How does a binder grip a surface where greasy helical side chains sit beside arginines and exposed backbone? That is the problem posed by this site on the HigA family addiction module antidote protein.

The target: MVTTAWHQLSATQGTPPGVPPRAPWHPGHFLNRNYLAPMGLSQTNAARLLGVSRRRLHELVRGQRSMTPDTAIRCALVFRSDATFWLALQAAWDNFQAWKLLRSRPGHAPGIR

The starting nanobody, our first lead: DVQLVESGGGLVQPGGSLRLSCAASGRTDYEISMGWFRQAPGKEREFIGAIFWIGGFTYYAVSEKGRFTISRDNSKNTLYLQMNSLRPEDTAVYYCAAHVIGGGAFGFSFKTYWGQGTLVTVSS

The predicted pose of the binder on its target:
Amino acid sequence: MVTTAWHQLSATQGTPPGVPPRAPWHPGHFLNRNYLAPMGLSQTNAARLLGVSRRRLHELVRGQRSMTPDTAIRCALVFRSDATFWLALQAAWDNFQAWKLLRSRPGHAPGIR
Amino acid sequence: DVQLVESGGGLVQPGGSLRLSCAASGRTDYEISMGWFRQAPGKEREFIGAIFWIGGFTYYAVSEKGRFTISRDNSKNTLYLQMNSLRPEDTAVYYCAAHVIGGGAFGFSFKTYWGQGTLVTVSS
């Protein structure tokens, strides 16, 4: 019962409030494009400034790692930004990906996208 | 707003040295970094190096070979670029840039301020 009703709702409803209508930038892509690149900061130097490993920063910038509260606070301290801002970017990304996944569950007819 | 005025450019012989200055004024209390860029004729603007607001951390473009040194005099609010062992390929207009947090509701953006540039010509 619950599964059937859910399937019908998710297949026929538009994008819920709080989910971006288009693919948002991953917060790591945003960090790189709007902070690191304009400032000429390499990932090596940015990782040093943030006190994280180069691998952790690289994965974040490639959108392969989440902007965690720990990373958001580090960015806020180093770049004089708002930690909540970074978390909001991550939430928007997560909501979009989750909605996309929920709409693409196996068993949908091929012509329903 | 932030105003940036570069000075110290000119004609210098290969192998020579030159020190550029960038005097900053206005709302500099929220700067994130200050740095130097250059643009040779027919080429894209190229990052040279910068100094970050935390601890005077300096960083340079990966291609930089250690001929240039960036420093800042906080009492004069002035950024310097010391260039040594100059080569003809260093001929360019040199720009000072300041990245200042925008101060918007979220603080998620910064604004980049540019100076007018100072010409450095390295020629015999």

Every structure and binding effect here, however plausible, is computed rather than measured. Numbering is sequential along each chain, not by an antibody scheme. Swapped residues belong to the binder, and the partners they touch belong to the target.

In CDR1, Tyr30 grazes target Arg80, while Ile32 rests against Met39 and Phe79. True or false: p.Tyr30Glu + p.Ile32Met boosts affinity?

Prediction: False; affinity drops sharply. No reliable pose emerges. Branched isoleucine may fit this greasy patch better than methionine, but neither swap is tested alone.

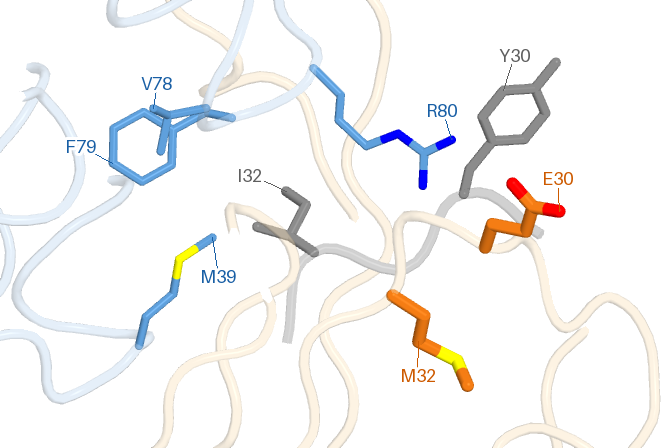
Here p.Tyr30Glu + p.Ile32Met is overlaid on the lead's pose, with old side chains gray, new ones orange, and target residues, including Met39, Phe79 and Arg80, blue. Only one of the repeated predictions is pictured each time, with dashes for its possible hydrogen bonds; a bond that most other predictions lack is treated as absent in the text.

In CDR2, Phe52 meets target Leu49, Val78 and Phe79, and Phe57 covers Asn45, Arg48 and Leu49. Is p.Phe52Ile + p.Phe57Lys an improvement or a regression?

Prediction: A large regression. The binder's placement becomes uncertain, plausibly because this largely nonpolar surface needs broad rings.

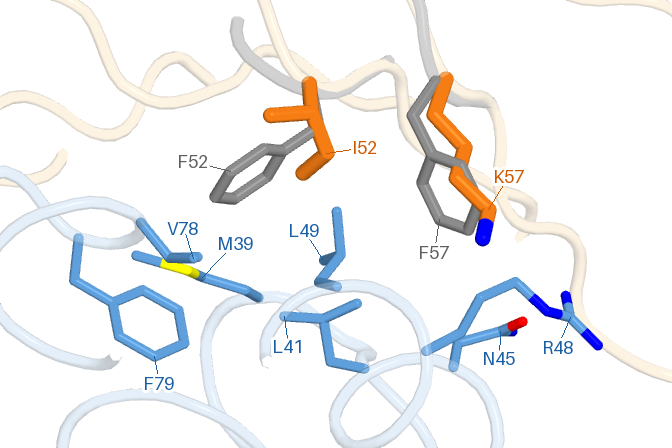
The lead's pose carries p.Phe52Ile + p.Phe57Lys near target Arg48, Leu49 and Phe79.

In CDR3, Phe108 contacts target Phe85 and hydrogen-bonds through its backbone to Tyr35, which Ser109 brushes. Should we prioritize p.Phe108Leu + p.Ser109Met?

Prediction: No particular reason; binding is about unchanged. Leucine keeps both contacts, suggesting the ring is dispensable. Met109 finds no steady partner, and binder Trp53 loses its hydrogen bond to Val78.

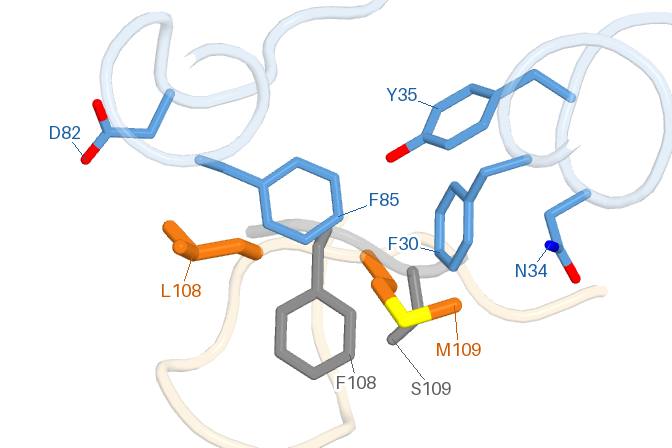
Target Tyr35 and Phe85 appear with p.Phe108Leu + p.Ser109Met.

Does p.Tyr30His + p.Phe57Leu, replacing the rings beside target Arg80 and over Leu49, strengthen, weaken or preserve binding?

Prediction: It weakens binding. No dependable pose results; leucine may be too small to span the helix as Phe57 does.

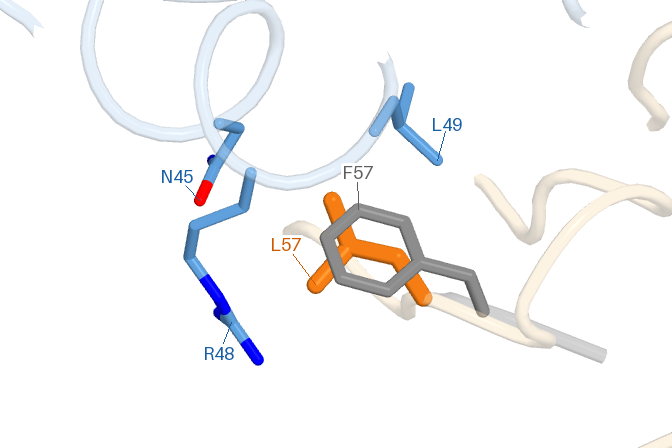
The swap p.Phe57Leu faces target Asn45, Arg48 and Leu49.

Tyr59 in CDR2 hydrogen-bonds to the target's Met39 backbone and touches Gly40, Leu41 and Asn45; Tyr30 skims Arg80. Claim: p.Tyr30Gln + p.Tyr59Glu binds better. Agree or disagree?

Prediction: Disagree; it binds worse. The pose is unresolved, but charged glutamate cannot donate tyrosine's hydrogen bond, a likely cost.

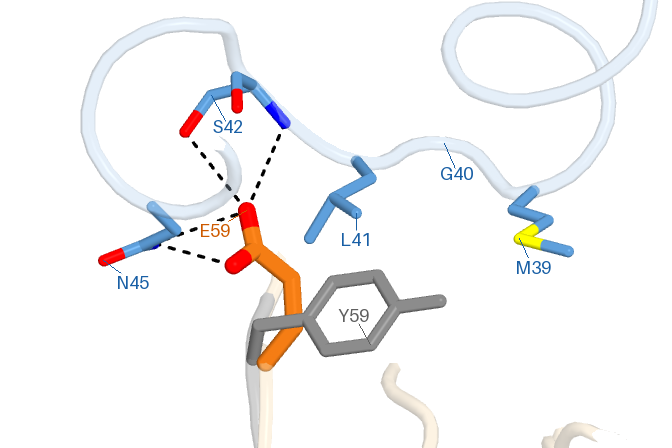
Target Met39, Leu41 and Asn45 accompany p.Tyr59Glu.

Tyr30 still skims Arg80, and Phe108 engages Tyr35 and Phe85. True or false: p.Tyr30Arg + p.Phe108Gly boosts affinity?

Prediction: True; affinity rises, and this becomes the current lead. Both new residues touch the target only lightly, but binder Ser109 gains a backbone hydrogen bond to Tyr35. Glycine's flexibility may let the loop settle, though arginine could share the credit.

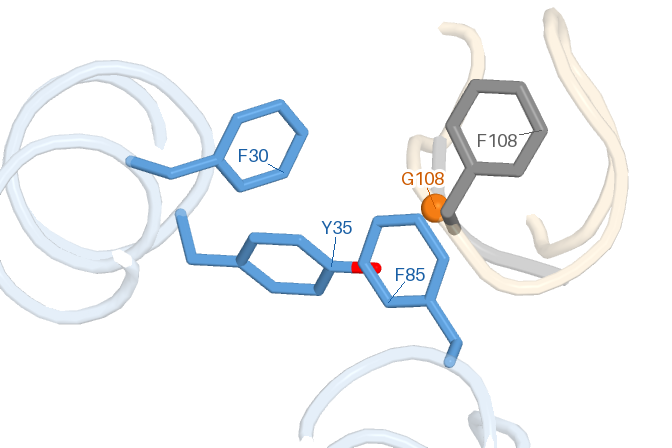
The swap p.Phe108Gly is drawn with target Phe30, Tyr35 and Phe85.

Arg30 grazes Arg80, while Phe52 nestles among target Met39, Leu49, Val78 and Phe79. Is p.Arg30Tyr + p.Phe52Asn an improvement or a regression?

Prediction: A large regression. No convincing pose remains. Since the starting design docks with Tyr30, polar asparagine in a hydrophobic cluster is the likelier culprit.

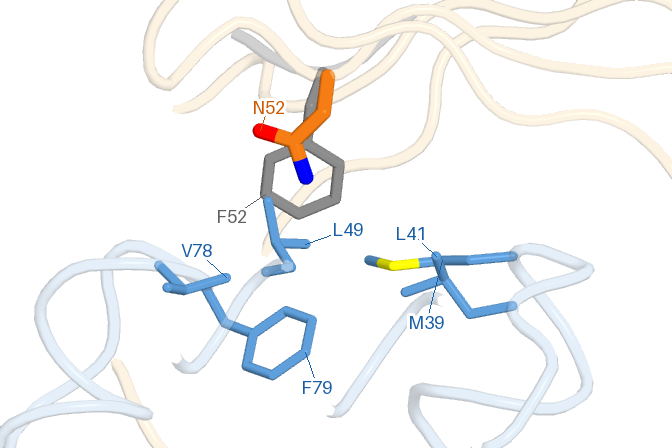
Overlaid on the lead's pose, p.Phe52Asn sits near target Leu49, Val78 and Phe79.

In CDR3, Ile101 leans on target Arg80, and Gly104 has no regular partner. Should we prioritize p.Ile101Ala + p.Gly104Arg?

Prediction: Yes; binding rises, and both swaps join the current lead. Alanine still reaches Arg80 and arginine makes no lasting contact, so the contacts leave the gain unexplained.

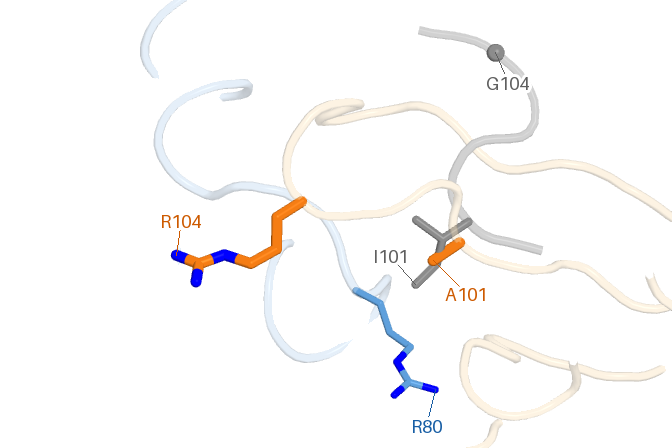
Target Arg80 is shown with p.Ile101Ala + p.Gly104Arg.

The backbone of Glu31 in CDR1 hydrogen-bonds to target Arg80, and His99 in CDR3 touches Met39. Does p.Glu31Ile + p.His99Val strengthen, weaken or preserve binding?

Prediction: It weakens binding greatly. Valine retains Met39, but Ile31 loses the bond to Arg80, and binder Trp53 its bond to Val78. The loops may have shifted.

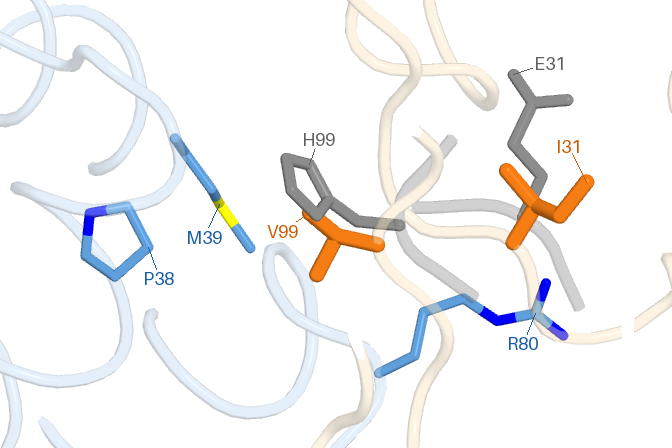
The pair p.Glu31Ile + p.His99Val appears beside target Pro38, Met39 and Arg80.

Gly55 in CDR2 lacks a steady contact, and Gly107 in CDR3 brushes target Phe85. Claim: p.Gly55Asn + p.Gly107Ser binds better. Agree or disagree?

Prediction: Agree, and it becomes the current lead. Neither position changes its contacts, but binder Ile54 now reaches Leu77, perhaps through altered loop shape.

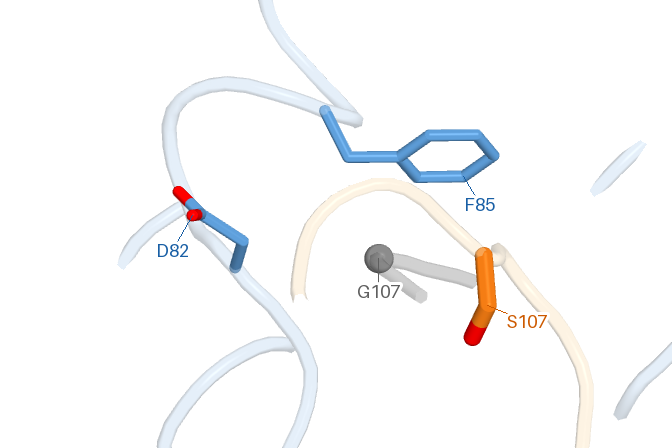
Target Asp82 and Phe85 accompany p.Gly107Ser.

Tyr59 bonds to the target's Met39 backbone and touches Leu41 and Asn45; Phe110 in CDR3 lies against Tyr35 and Met39. True or false: p.Tyr59Trp + p.Phe110His boosts affinity?

Prediction: False; affinity falls steeply. Tryptophan adds a hydrogen bond to the Gly40 backbone, and histidine one to that of Asn34. Yet binder Phe52 loses Leu41 and Phe79, and Ile54 loses Leu77. Disturbed packing probably outweighs the new bonds.

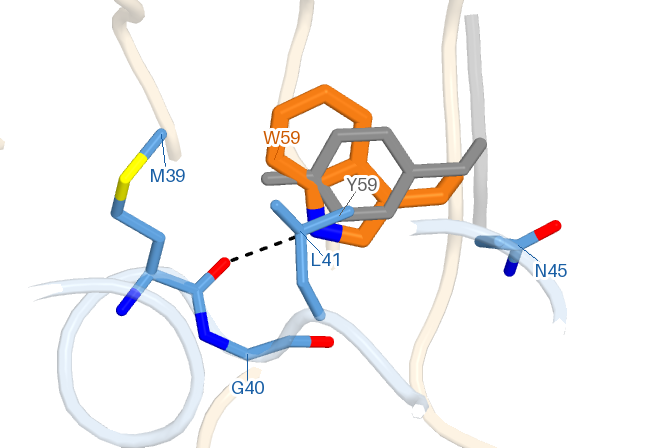
The swap p.Tyr59Trp faces target Met39, Gly40 and Leu41.

Tyr59 holds the Met39 backbone, and Phe106 in CDR3 rests on target Phe85. Is p.Tyr59Arg + p.Phe106Lys an improvement or a regression?

Prediction: A regression. Arginine bonds to both Met39 and Gly40, but lysine scarcely reaches Phe85, and binder Phe52 loses Val78 and Phe79. Again, hydrophobic contact seems to matter more.

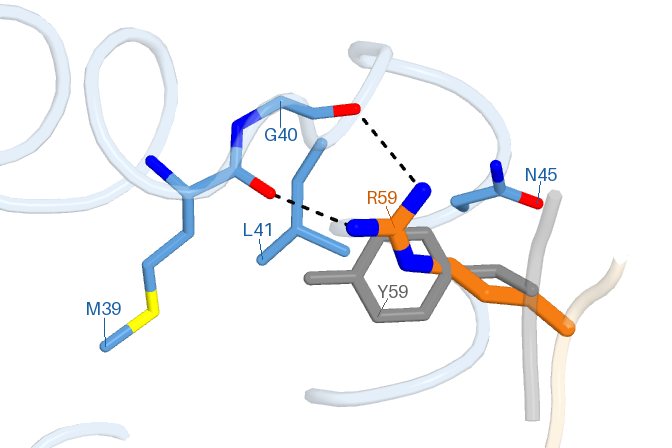
Target Met39, Gly40 and Asn45 appear with p.Tyr59Arg.

Glu31 bonds to target Arg80, and Phe110 covers Tyr35 and Met39. Should we prioritize p.Glu31Ile + p.Phe110Thr?

Prediction: No; binding falls. The Arg80 bond disappears, threonine keeps only Tyr35, and CDR2 loses contacts. Binder Arg30 now lies close to target Arg80, so removing glutamate may expose a repulsion.

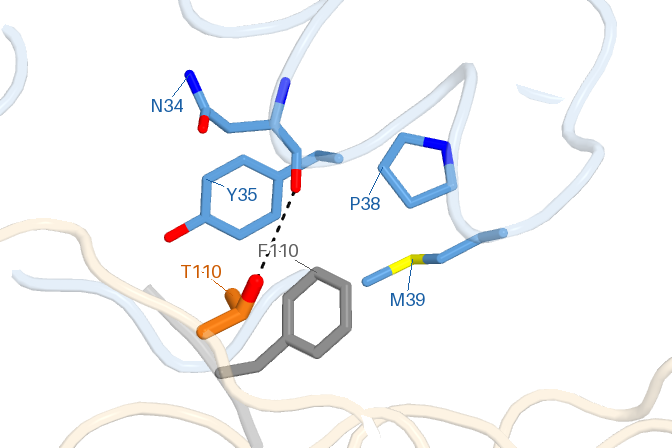
The swap p.Phe110Thr is drawn with target Tyr35 and Met39.

Asp29 in CDR1 bonds through its backbone to target Arg80, while Tyr59 bonds to Met39. Does p.Asp29Gly + p.Tyr59His strengthen, weaken or preserve binding?

Prediction: It weakens binding. Glycine keeps its bond, but histidine bonds to Gly40 instead, and binder Ile54 loses Leu77. The shorter side chain may reseat CDR2.

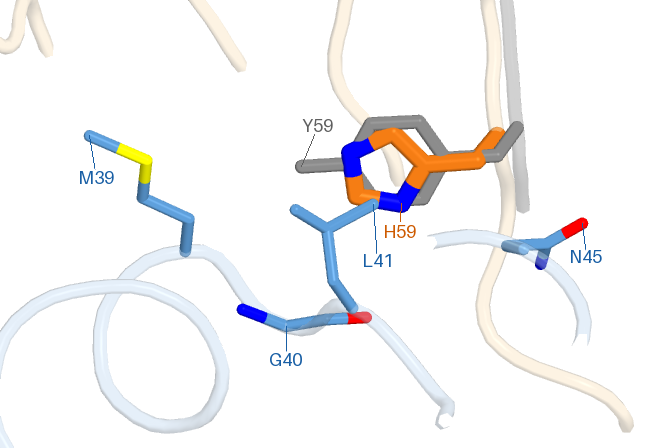
Target Met39, Gly40 and Leu41 accompany p.Tyr59His.

Phe52 contacts target Leu41, Leu49, Val78 and Phe79; Phe57 spans Asn45, Arg48 and Leu49. Claim: p.Phe52Leu + p.Phe57Leu binds better. Agree or disagree?

Prediction: Disagree; it binds far worse. Leu52 keeps Leu49 and Val78, and Leu57 only Leu49. Although binder Thr58 gains a backbone bond to Arg48, greasiness without a ring's reach appears insufficient.

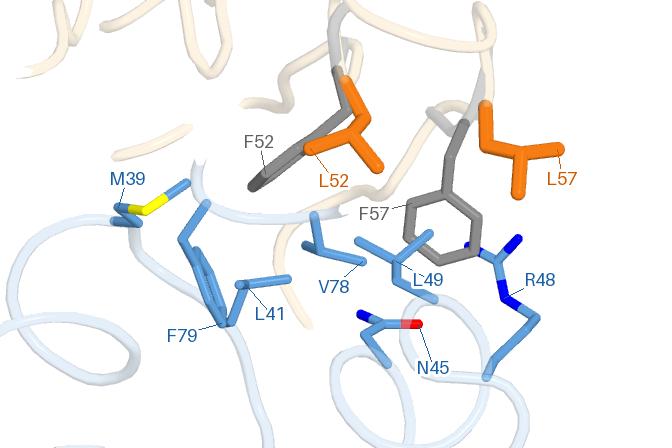
The pair p.Phe52Leu + p.Phe57Leu appears beside target Arg48, Leu49, Val78 and Phe79.

Phe57 lies along that same helix, and Phe106 meets target Phe85. True or false: p.Phe57Gln + p.Phe106Tyr boosts affinity?

Prediction: False; affinity plunges. This trial yields no trustworthy pose. Losing Phe57 is the likelier cause, since every variant lacking it fares worse.

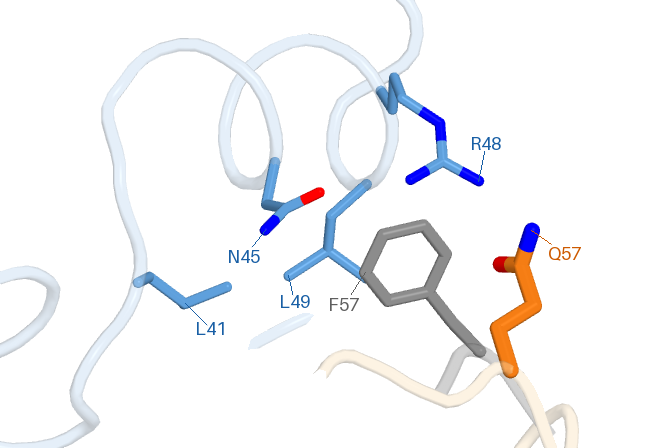
The lead's pose carries p.Phe57Gln near target Asn45, Arg48 and Leu49.

Phe106 touches target Phe85, while Gly108 skims Phe30, Tyr35 and Phe85. Is p.Phe106Ile + p.Gly108Glu an improvement or a regression?

Prediction: Neither; it performs on par, and the current lead stays. Isoleucine loses Phe85, but glutamate contacts it and makes a backbone bond to Tyr35, possibly compensating.

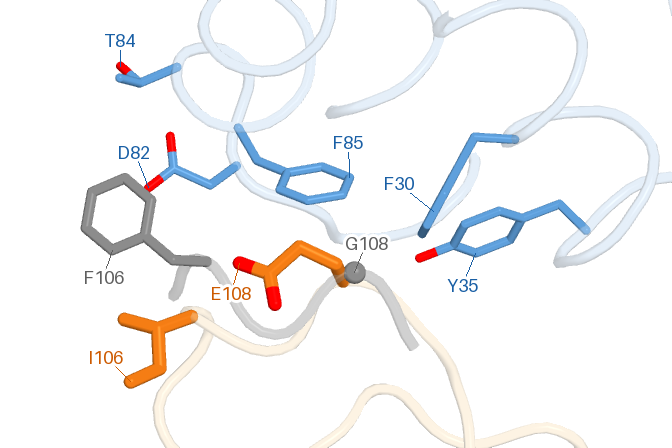
Target Tyr35 and Phe85 are shown with p.Phe106Ile + p.Gly108Glu.

The Ser109 backbone bonds to target Tyr35, and Phe110 rests against Tyr35 and Met39. Should we prioritize p.Ser109Leu + p.Phe110Asn?

Prediction: No particular reason; binding is about level, and neither swap is kept. Those contacts fade, but Asn110 and binder His99 bond to the backbones of Asn34 and Pro38, respectively, perhaps offsetting the loss.

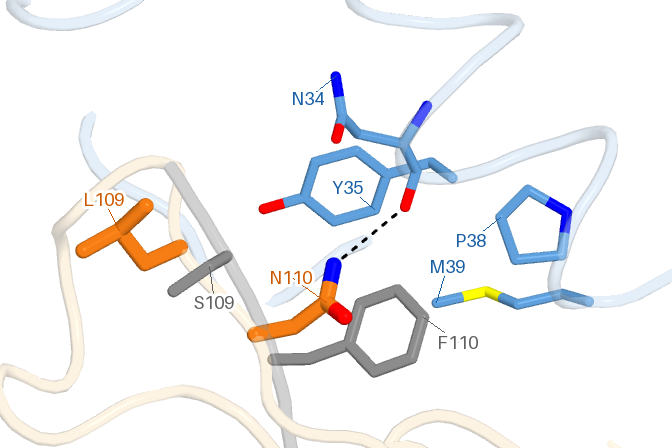
The pair p.Ser109Leu + p.Phe110Asn faces target Asn34, Tyr35 and Pro38.

Ile54 in CDR2 touches target Leu77 and Val78, and Phe106 touches Phe85. Does p.Ile54Val + p.Phe106Pro strengthen, weaken or preserve binding?

Prediction: It roughly preserves binding, so the current lead stands. Valine keeps only Val78 and proline has no steady partner, suggesting that the lost contacts are secondary.

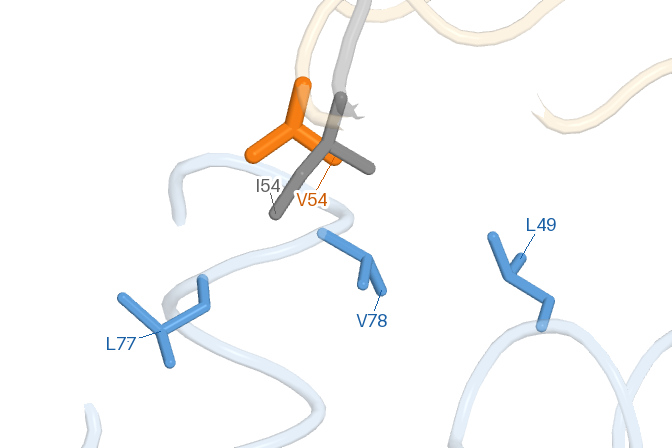
Target Leu49, Leu77 and Val78 accompany p.Ile54Val.

The best design overall carries p.Tyr30Arg + p.Gly55Asn + p.Ile101Ala + p.Gly104Arg + p.Gly107Ser + p.Phe108Gly. It is predicted to bind far better than the start, with moderate confidence in the modelled interface.

Its sequence: DVQLVESGGGLVQPGGSLRLSCAASGRTDREISMGWFRQAPGKEREFIGAIFWINGFTYYAVSEKGRFTISRDNSKNTLYLQMNSLRPEDTAVYYCAAHVAGGRAFSGSFKTYWGQGTLVTVSS

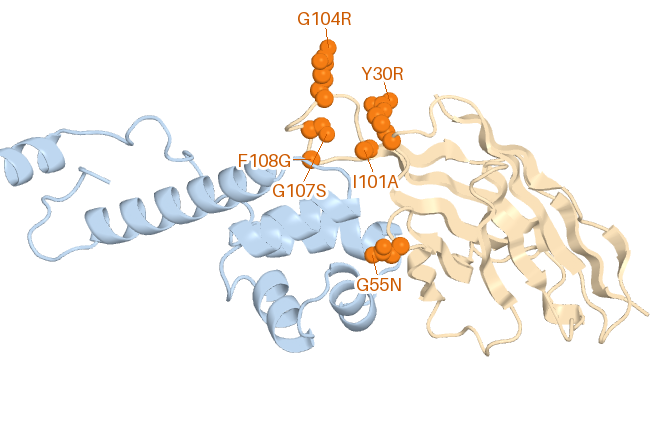
The final complex shows the target in pale blue, the binder in pale orange, and side chains changed from the start as orange spheres.

What, then, does this target want? Swaps come in pairs here, so individual roles are inferred. The predictions favor an aromatic CDR2: Phe52 among target Leu41, Leu49, Val78 and Phe79, Phe57 across Asn45, Arg48 and Leu49, and Tyr59 bonded to the Met39 backbone. Around that core, they favor hydrophobic Ile32 and the His99 ring against Met39, Trp53 bonded to Val78, and a CDR1 backbone holding Arg80, with acidic Glu31 retained.

Binder positions 106, 108 and 109 tolerate more variety, and the predicted gains come from swaps outside the core, each pair placing a small residue in CDR3. The predictions argue against shrinking the CDR2 rings, replacing them with polar or charged side chains, or buying extra hydrogen bonds at the cost of the packing around Phe52.